Mutating a nanobody against an Anaerococcus SH3 domain protein

The target was an SH3 domain protein from Anaerococcus: MDIKIRQRTYRDEDNSFSPQLSYLIIEDTKMYSDKDKKSAVDNLDKGSIVKMIDPSDKDFALVDYNGNIGFVEKDVLKDF

The starting nanobody, numbered sequentially along its chain, was: EVQLVESGGGLVQAGGSLRLSCVASGINANIINAAWYRQPPGNERDWVATIGRKGTIYADSVKGRFTVSRDNAKNTLYLQMNSLEPEDTATYYCWDIDRDIWGQGTLVTVSS

Structure prediction before any mutation:
């Protein structure tokens, strides 16, 4: 019997992000005040855990990091 | 232990207004970081607005029509909903982000 191992532990599907769930920041990134990379207002380190507030935008998610609320790029968020 | 109770929902004509309240009760029941969500009939819960220390952020579908405010003396979060549309029909929930607790919801029905 062949055993197929799915390697999706560290990758999230584009449309599978859920509000209230927590996500891992997988590389150093910025937090933005708007859905725009020109609006950077803070930094997040690789390994940070954030709460999902709104995953509806294609490129940015609204998240909470210990009371600091802002947008991060979805490319740095993974399930854990 | 803190509990949240939403109120102020009801039946309203399109173009009308409602103000929802989310009252926190319990020891140290202040609301700092919170959000409003809504669940339309037969659909998933959608984000509406978030209020934190630095201000408010709104979903595009409600921007300019809805306003979130907080009365710290009453441990109450408000959602002022103006220019209501039938698409705003939903059960509205508040979420205390820091405590990770939800209220029971309050139903808003907007008739055409």
């Amino acid at each position: 019997m062949d055993i197929k191992i799915r390697q999706r532990t560290y990758r999230d599907e584009d449309n599978s992000f859920s509000p209230q769930l927590s996500y891992l920041i997988i590389e150093d990134t910025k937090m933005y005040s708007d859905k725009d990379k020109k609006s950077a207002v803070d930094n997040l380190d690789k390994g940070s855990i954030v709460k999902m507030i709104d995953p509806s935008d294609k490129d940015f998610a609204l998240v909470d990091y210990n009371g600091n609320i802002g947008f991060v790029e979805k490319d740095v968020l993974k399930d854990f | 232990e803190v509990q949240l109770v939403e109120s102020g929902g009801g039946l309203v004509q399109a173009g009308g207004s409602l103000r929802l309240s989310c009252v926190a009760s319990g020891i140290n029941a202040n609301i700092i970081n919170a959000a409003w969500y809504r669940q339309p009939p037969g659909n998933e819960r959608d984000w509406v607005a978030t209020i934190g220390r630095k201000g408010t952020i709104y979903a595009d579908s409600v921007k300019g029509r809805f306003t979130v405010s907080r009365d710290n003396a009453k441990n109450t979060l408000y959602l002022q909903m103006n220019s209501l549309e039938p698409e705003d029909t939903a059960t509205y929930y508040c979420w205390d982000i820091d405590r990770d607790i939800w209220g029971q919801g309050t139903l808003v029905t907007v008739s055409s």

Every structure here, and every gain, loss or tie in binding, was computed rather than measured.

The first candidate had phenylalanine in place of Thr50 and tyrosine in place of Asp100, a pair predicted to be highly detrimental to binding. In the starting design, Thr50 in CDR2 rested against the target's Ile69, and Asp100 in CDR3 hydrogen-bonded to its Gln20. The variant had no reliable pose, so crowding by the rings was only one possible explanation.

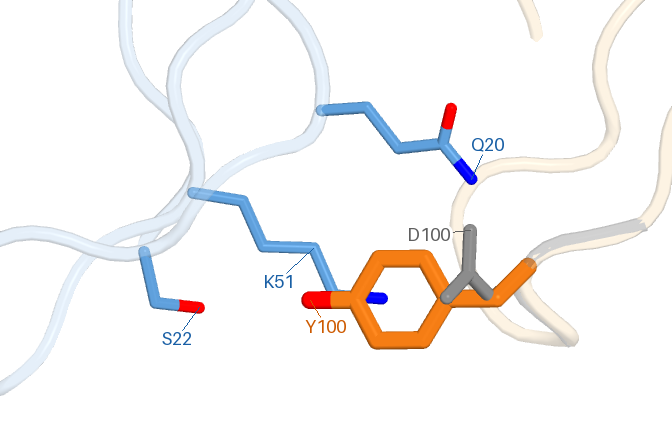
Tyrosine in place of Asp100, overlaid on the parent's pose near target Gln20, Ser22 and Lys51, with the old side chain gray, the new one orange and target residues blue. Here and below, any dashes link polar atoms that lie close in one sampled model; a bond that most other predictions lack is treated as absent in the text.

Modeling suggested that, with glutamate in place of Ile97 and threonine in place of Asp98, the binder lost much of its affinity. No dependable pose emerged. Ile97 had packed against the target's Ile53 and Asp64 while its backbone bonded to Lys51. Glutamate plausibly brought unwelcome charge toward Asp64, outweighing any relief from removing the similarly charged Asp98.

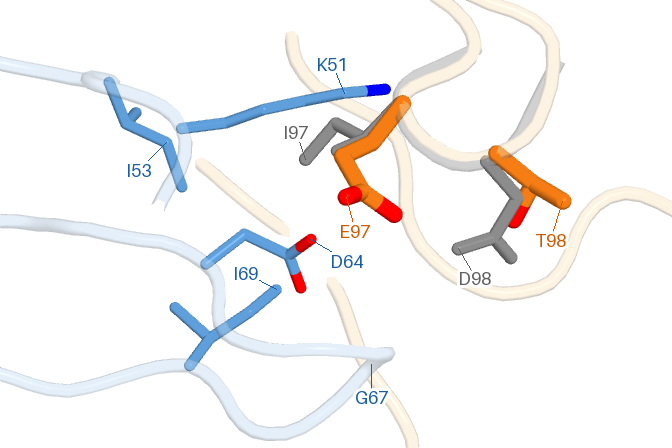
Glutamate and threonine in place of Ile97 and Asp98, overlaid on the parent's pose near target Lys51, Ile53 and Asp64.

According to the prediction, a candidate with arginine in place of Asn30 and leucine in place of Gly55 bound better than the parent sequence, and it became the new parent. Neither original residue had a steady target contact, nor did Arg30 in CDR1. Leu55, however, gave CDR2 a hydrophobic side chain against the target's Ser33 and Ile69. The pose shifted: the binder's Arg53 gained hydrogen bonds to the backbone of target Asn66 and Gly67, while its Trp95 and Trp102 stopped packing on target Gln20. Leucine seemed the likelier contributor, although it was not tested alone.

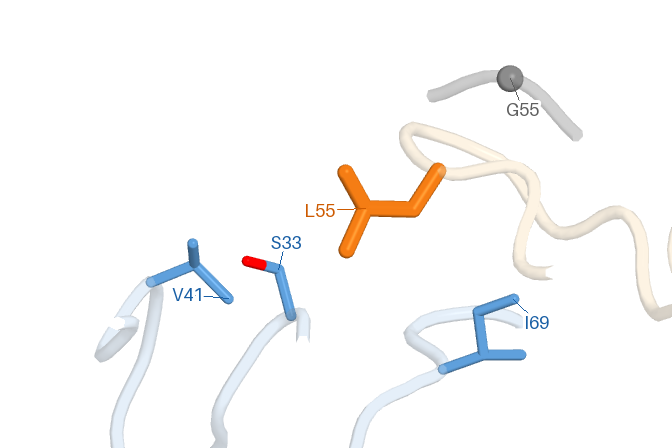
Leucine in place of Gly55, with target Ser33, Val41 and Ile69.

Next we looked at leucine in place of Thr50 with valine in place of Ile57. The predicted call was sharply reduced binding. Thr50 had been touching the target's Ile53 and Ile69, and Ile57 its Ile69 and Phe71. These hydrophobic replacements yielded no trustworthy pose, suggesting that shape mattered here as well as greasiness.

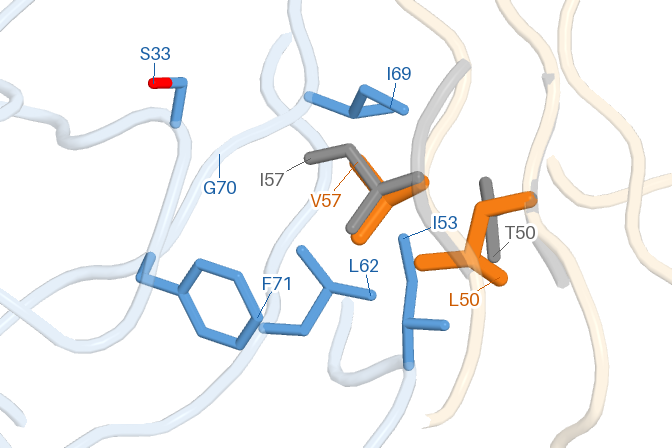
Leucine and valine in place of Thr50 and Ile57, overlaid on the parent's pose near target Ile53, Ile69 and Phe71.

As far as predicted binding went, lysine in place of Gly52 with tyrosine in place of Asp100 was very harmful. Gly52 had grazed the target's Gly67 and Ile69, and Asp100 in this parent lay against its Leu21. The model could not place the variant with confidence; perhaps lysine lacked room.

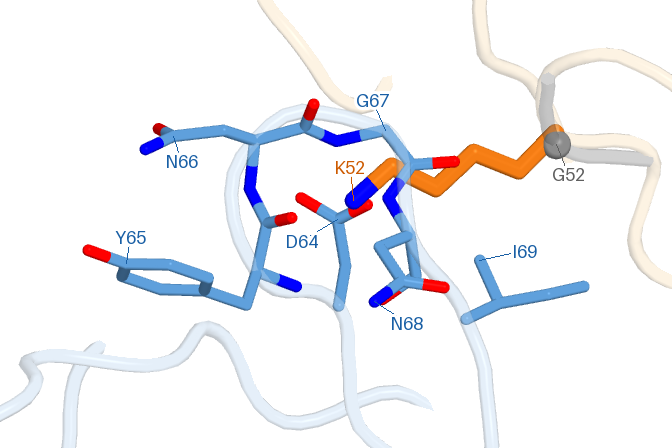
Lysine in place of Gly52, overlaid on the parent's pose near target Asp64, Gly67 and Ile69.

Given alanine in place of Leu55 and tyrosine in place of Ile57, the binder roughly retained its modeled affinity, and the parent was kept. Alanine gave up leucine's contacts. Tyr57 still met the target's Ile69 and Phe71, added Leu62, and hydrogen-bonded to the Ile69 backbone. In the shifted pose, the binder lost its Arg53 hydrogen bonds and the salt bridge from its Asp60 to target Lys35. Gains and losses apparently balanced.

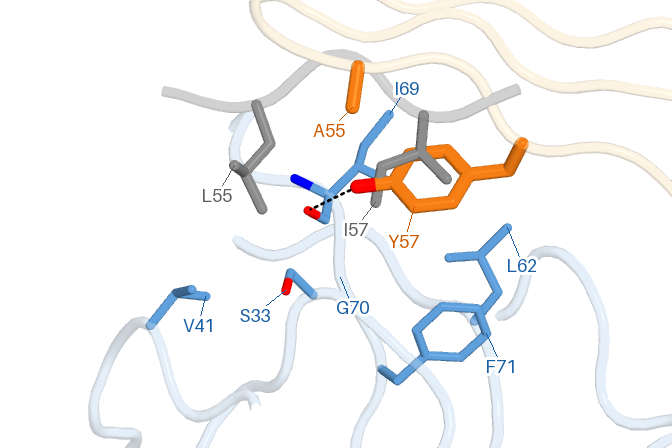
Alanine and tyrosine in place of Leu55 and Ile57, with target Ser33, Leu62, Ile69 and Phe71.

The candidate with tyrosine in place of Gly52 and histidine in place of Arg53 was predicted to bind far worse than the parent sequence. It found no convincing pose. Both original residues had lain beside the target's Gly67, so a ring at position 52 may have obstructed that loop, or histidine may have lacked arginine's reach to the backbone of target Asn66.

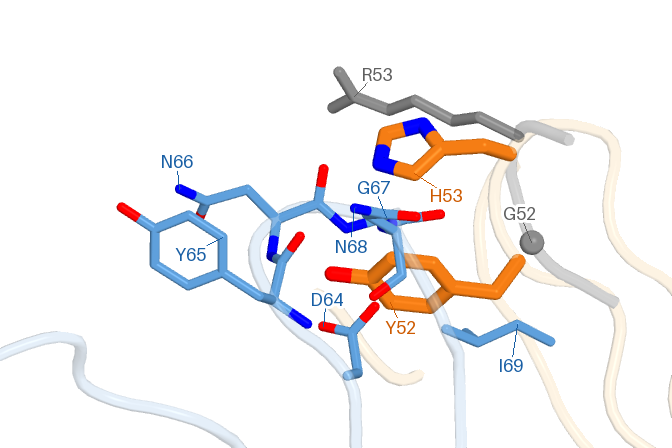
Tyrosine and histidine in place of Gly52 and Arg53, overlaid on the parent's pose near target Asn66, Gly67 and Ile69.

We then examined leucine in place of Thr50 with tyrosine in place of Gly52, and the prediction was a steep drop in binding. Again the pose was uncertain. Both mutations enlarged residues adjoining the target's Ile69, consistent with limited space there.

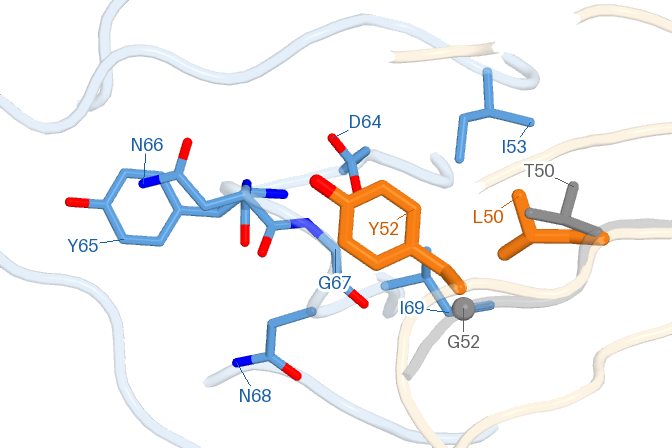
Leucine and tyrosine in place of Thr50 and Gly52, overlaid on the parent's pose near target Ile53, Gly67 and Ile69.

Isoleucine in place of Leu55, together with leucine in place of Asp100, was strongly detrimental to computed binding. No reliable pose formed. Isoleucine branches closer to the backbone and might have fitted the target's Ser33 and Ile69 poorly, but losing the binder's charged Asp100 could equally have been responsible.

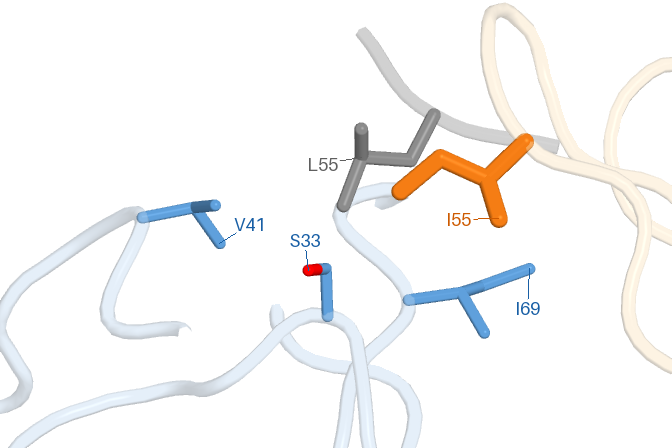
Isoleucine in place of Leu55, with target Ser33, Val41 and Ile69.

With lysine in place of Arg53 and glycine in place of Leu55, modeling suggested a large loss of affinity. Lysine kept the positive charge but only brushed the target's Asn66 and Gly67, without arginine's hydrogen bonds. Glycine made no steady contact, and as the pose moved, the binder's Ile57 left target Ile69. CDR2 seemed to have loosened its hold.

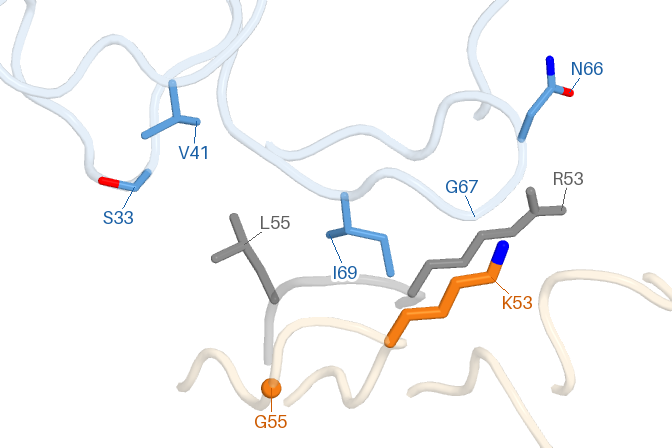
Lysine and glycine in place of Arg53 and Leu55, with target Ser33, Asn66, Gly67 and Ile69.

According to the prediction, the variant with glycine in place of Lys54 and glutamine in place of Asp98 bound much worse than its parent. Gln98 turned a like-charge encounter with the target's Asp64 into a hydrogen bond, but lost the backbone bond to its Lys51. Gly54 gave up a faint contact with target Asp42, and the shifted pose broke the hydrogen bonds of the binder's Arg53. The local repair may have been outweighed by these changes.

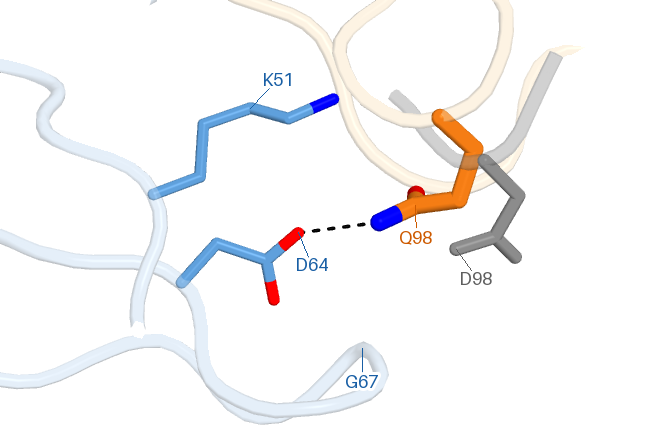
Glutamine in place of Asp98, with target Lys51, Asp64 and Gly67.

For glutamine in place of Asn33 and tyrosine in place of Thr50, the predicted call was greatly reduced binding. Asn33 in CDR1 had sat against the target's Gly67, and Thr50 against its Ile53 and Ile69. Both replacements were larger, possibly explaining why no credible pose appeared.

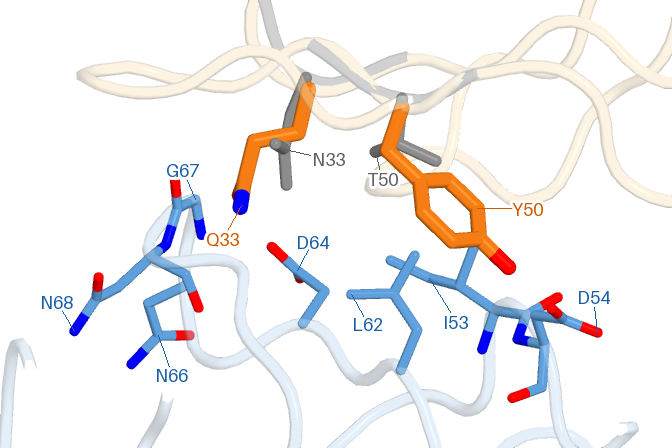
Glutamine and tyrosine in place of Asn33 and Thr50, overlaid on the parent's pose near target Ile53, Asp64 and Gly67.

As for binding the target, serine in place of Gly52 with leucine in place of Ile57 was predicted to be detrimental. Little serine did pack against the target's Ile69, but Leu57 traded Ile69 and Phe71 for Leu62. The pose shifted, and the binder's Arg53 lost its bond to target Asn66. Either mutation could have nudged CDR2 aside.

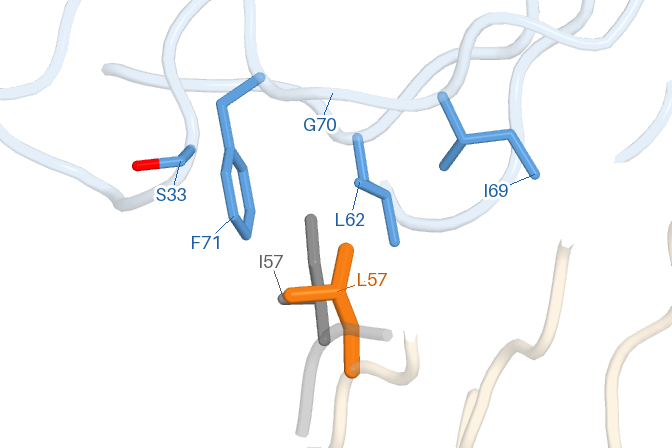
Leucine in place of Ile57, with target Leu62, Ile69 and Phe71.

Modeling suggested that, with valine in place of Ile57 and aspartate in place of Ile97, the binder shed much of its affinity. The pose was unresolved. Valine shortened a side chain that had reached the target's Phe71, while aspartate, like glutamate earlier, presumably suited neither its hydrophobic Ile53 nor its acidic Asp64.

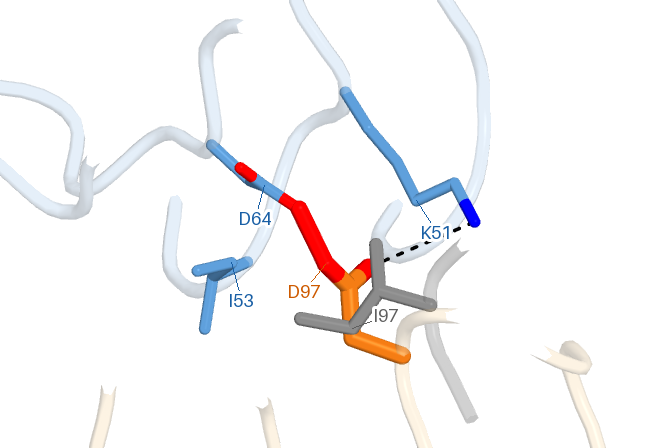
Aspartate in place of Ile97, with target Lys51, Ile53 and Asp64.

The candidate with valine in place of Ile31 and valine in place of Thr56 was predicted to bind better than the parent sequence, and replaced it. Neither position, in CDR1 and CDR2 respectively, steadily touched the target before or after. The pose shifted, returning the binder's Trp95 and Trp102 to target Gln20, while Trp95 left target Leu21 and Ile53 and the binder's Asp98 lost its backbone bond. The contacts did not clearly explain the gain.

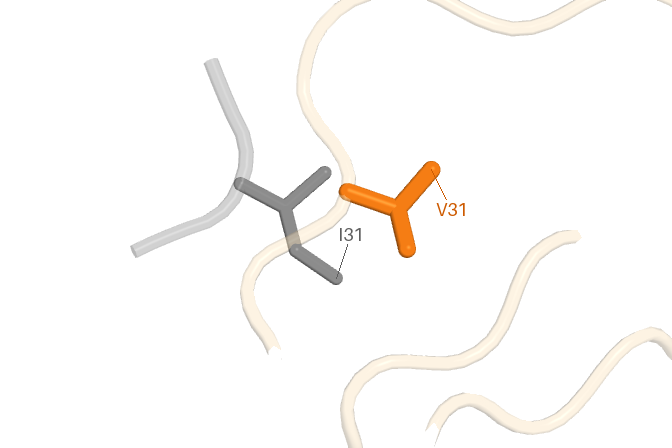
Valine in place of Ile31, with no target residue close enough to be drawn.

We looked next at valine in place of Ala34 with glycine in place of Leu55; the prediction was much weaker binding. Position 34 made no steady contact either way. Glycine lost the target's Ser33 and only skimmed its Ile69, and the binder's Asn33 and Thr50 each lost a contact. This again suggested value in leucine's packing, though Val34 might have acted indirectly.

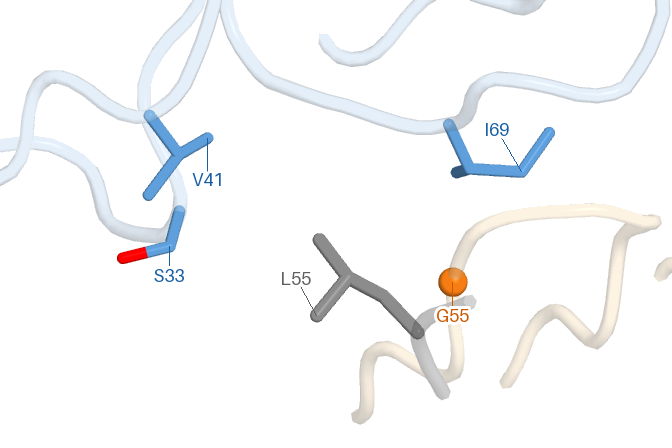
Glycine in place of Leu55, with target Ser33, Val41 and Ile69.

Tyrosine in place of Leu55 with glutamine in place of Asp100 was severely detrimental to predicted binding, leaving no dependable pose. Tyrosine may have been too bulky beside the target's Ser33 and Ile69. Asp100 had barely reached target Lys51, yet every candidate replacing it fared badly, so blame remained unassigned.

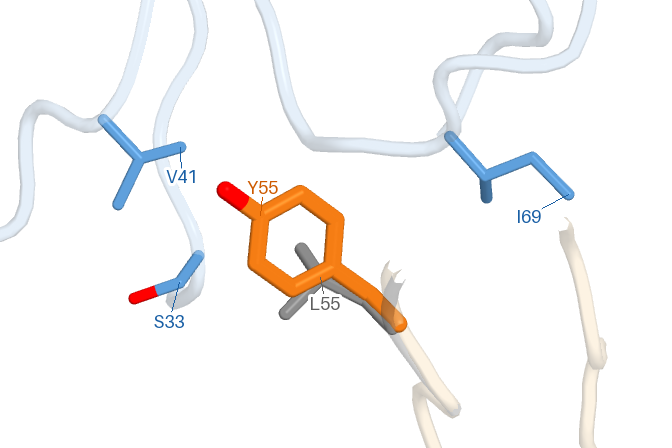
Tyrosine in place of Leu55, with target Ser33, Val41 and Ile69.

The best design overall carried Arg30, Val31, Leu55 and Val56. It had a confidently modeled interface and was predicted to bind far better than the start: EVQLVESGGGLVQAGGSLRLSCVASGINARVINAAWYRQPPGNERDWVATIGRKLVIYADSVKGRFTVSRDNAKNTLYLQMNSLEPEDTATYYCWDIDRDIWGQGTLVTVSS

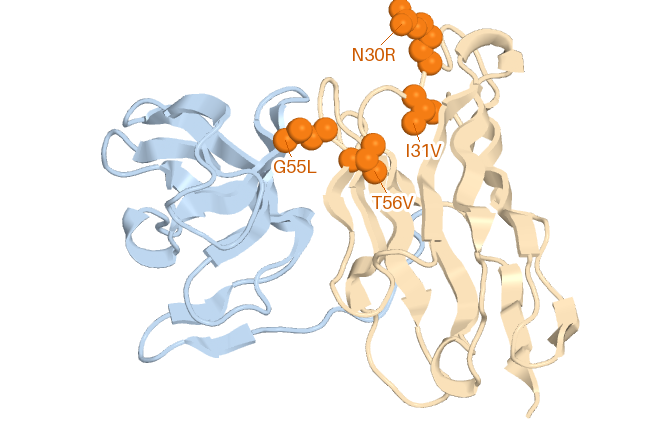
The final complex, with the target pale blue, the binder pale orange and side chains differing from the start as orange spheres.

What the predictions favored was a closely fitted hydrophobic surface over the target's Ile53, Leu62, Ile69 and Phe71, supplied by the binder's Trp47, Thr50, Leu55, Ile57 and Ile97. They preferred compact residues at binder positions 33, 50 and 52, and arginine at 53 to bond with the backbone of target Asn66 and Gly67. Tyrosine at 57 was tolerated alongside alanine at 55. The binder's framework also contributed: Tyr37 bonded to the backbone of target Ile53, Glu44 and Asp60 formed salt bridges with target Arg8 and Lys35, and Trp102 joined CDR3's Trp95 on target Gln20.

The predictions disfavored bulk at binder positions 50 and 52, glycine at 55, valine at 57, acids at 97, and replacing Asp98 or Asp100. Because mutations always came in pairs, each of these preferences remained an inference.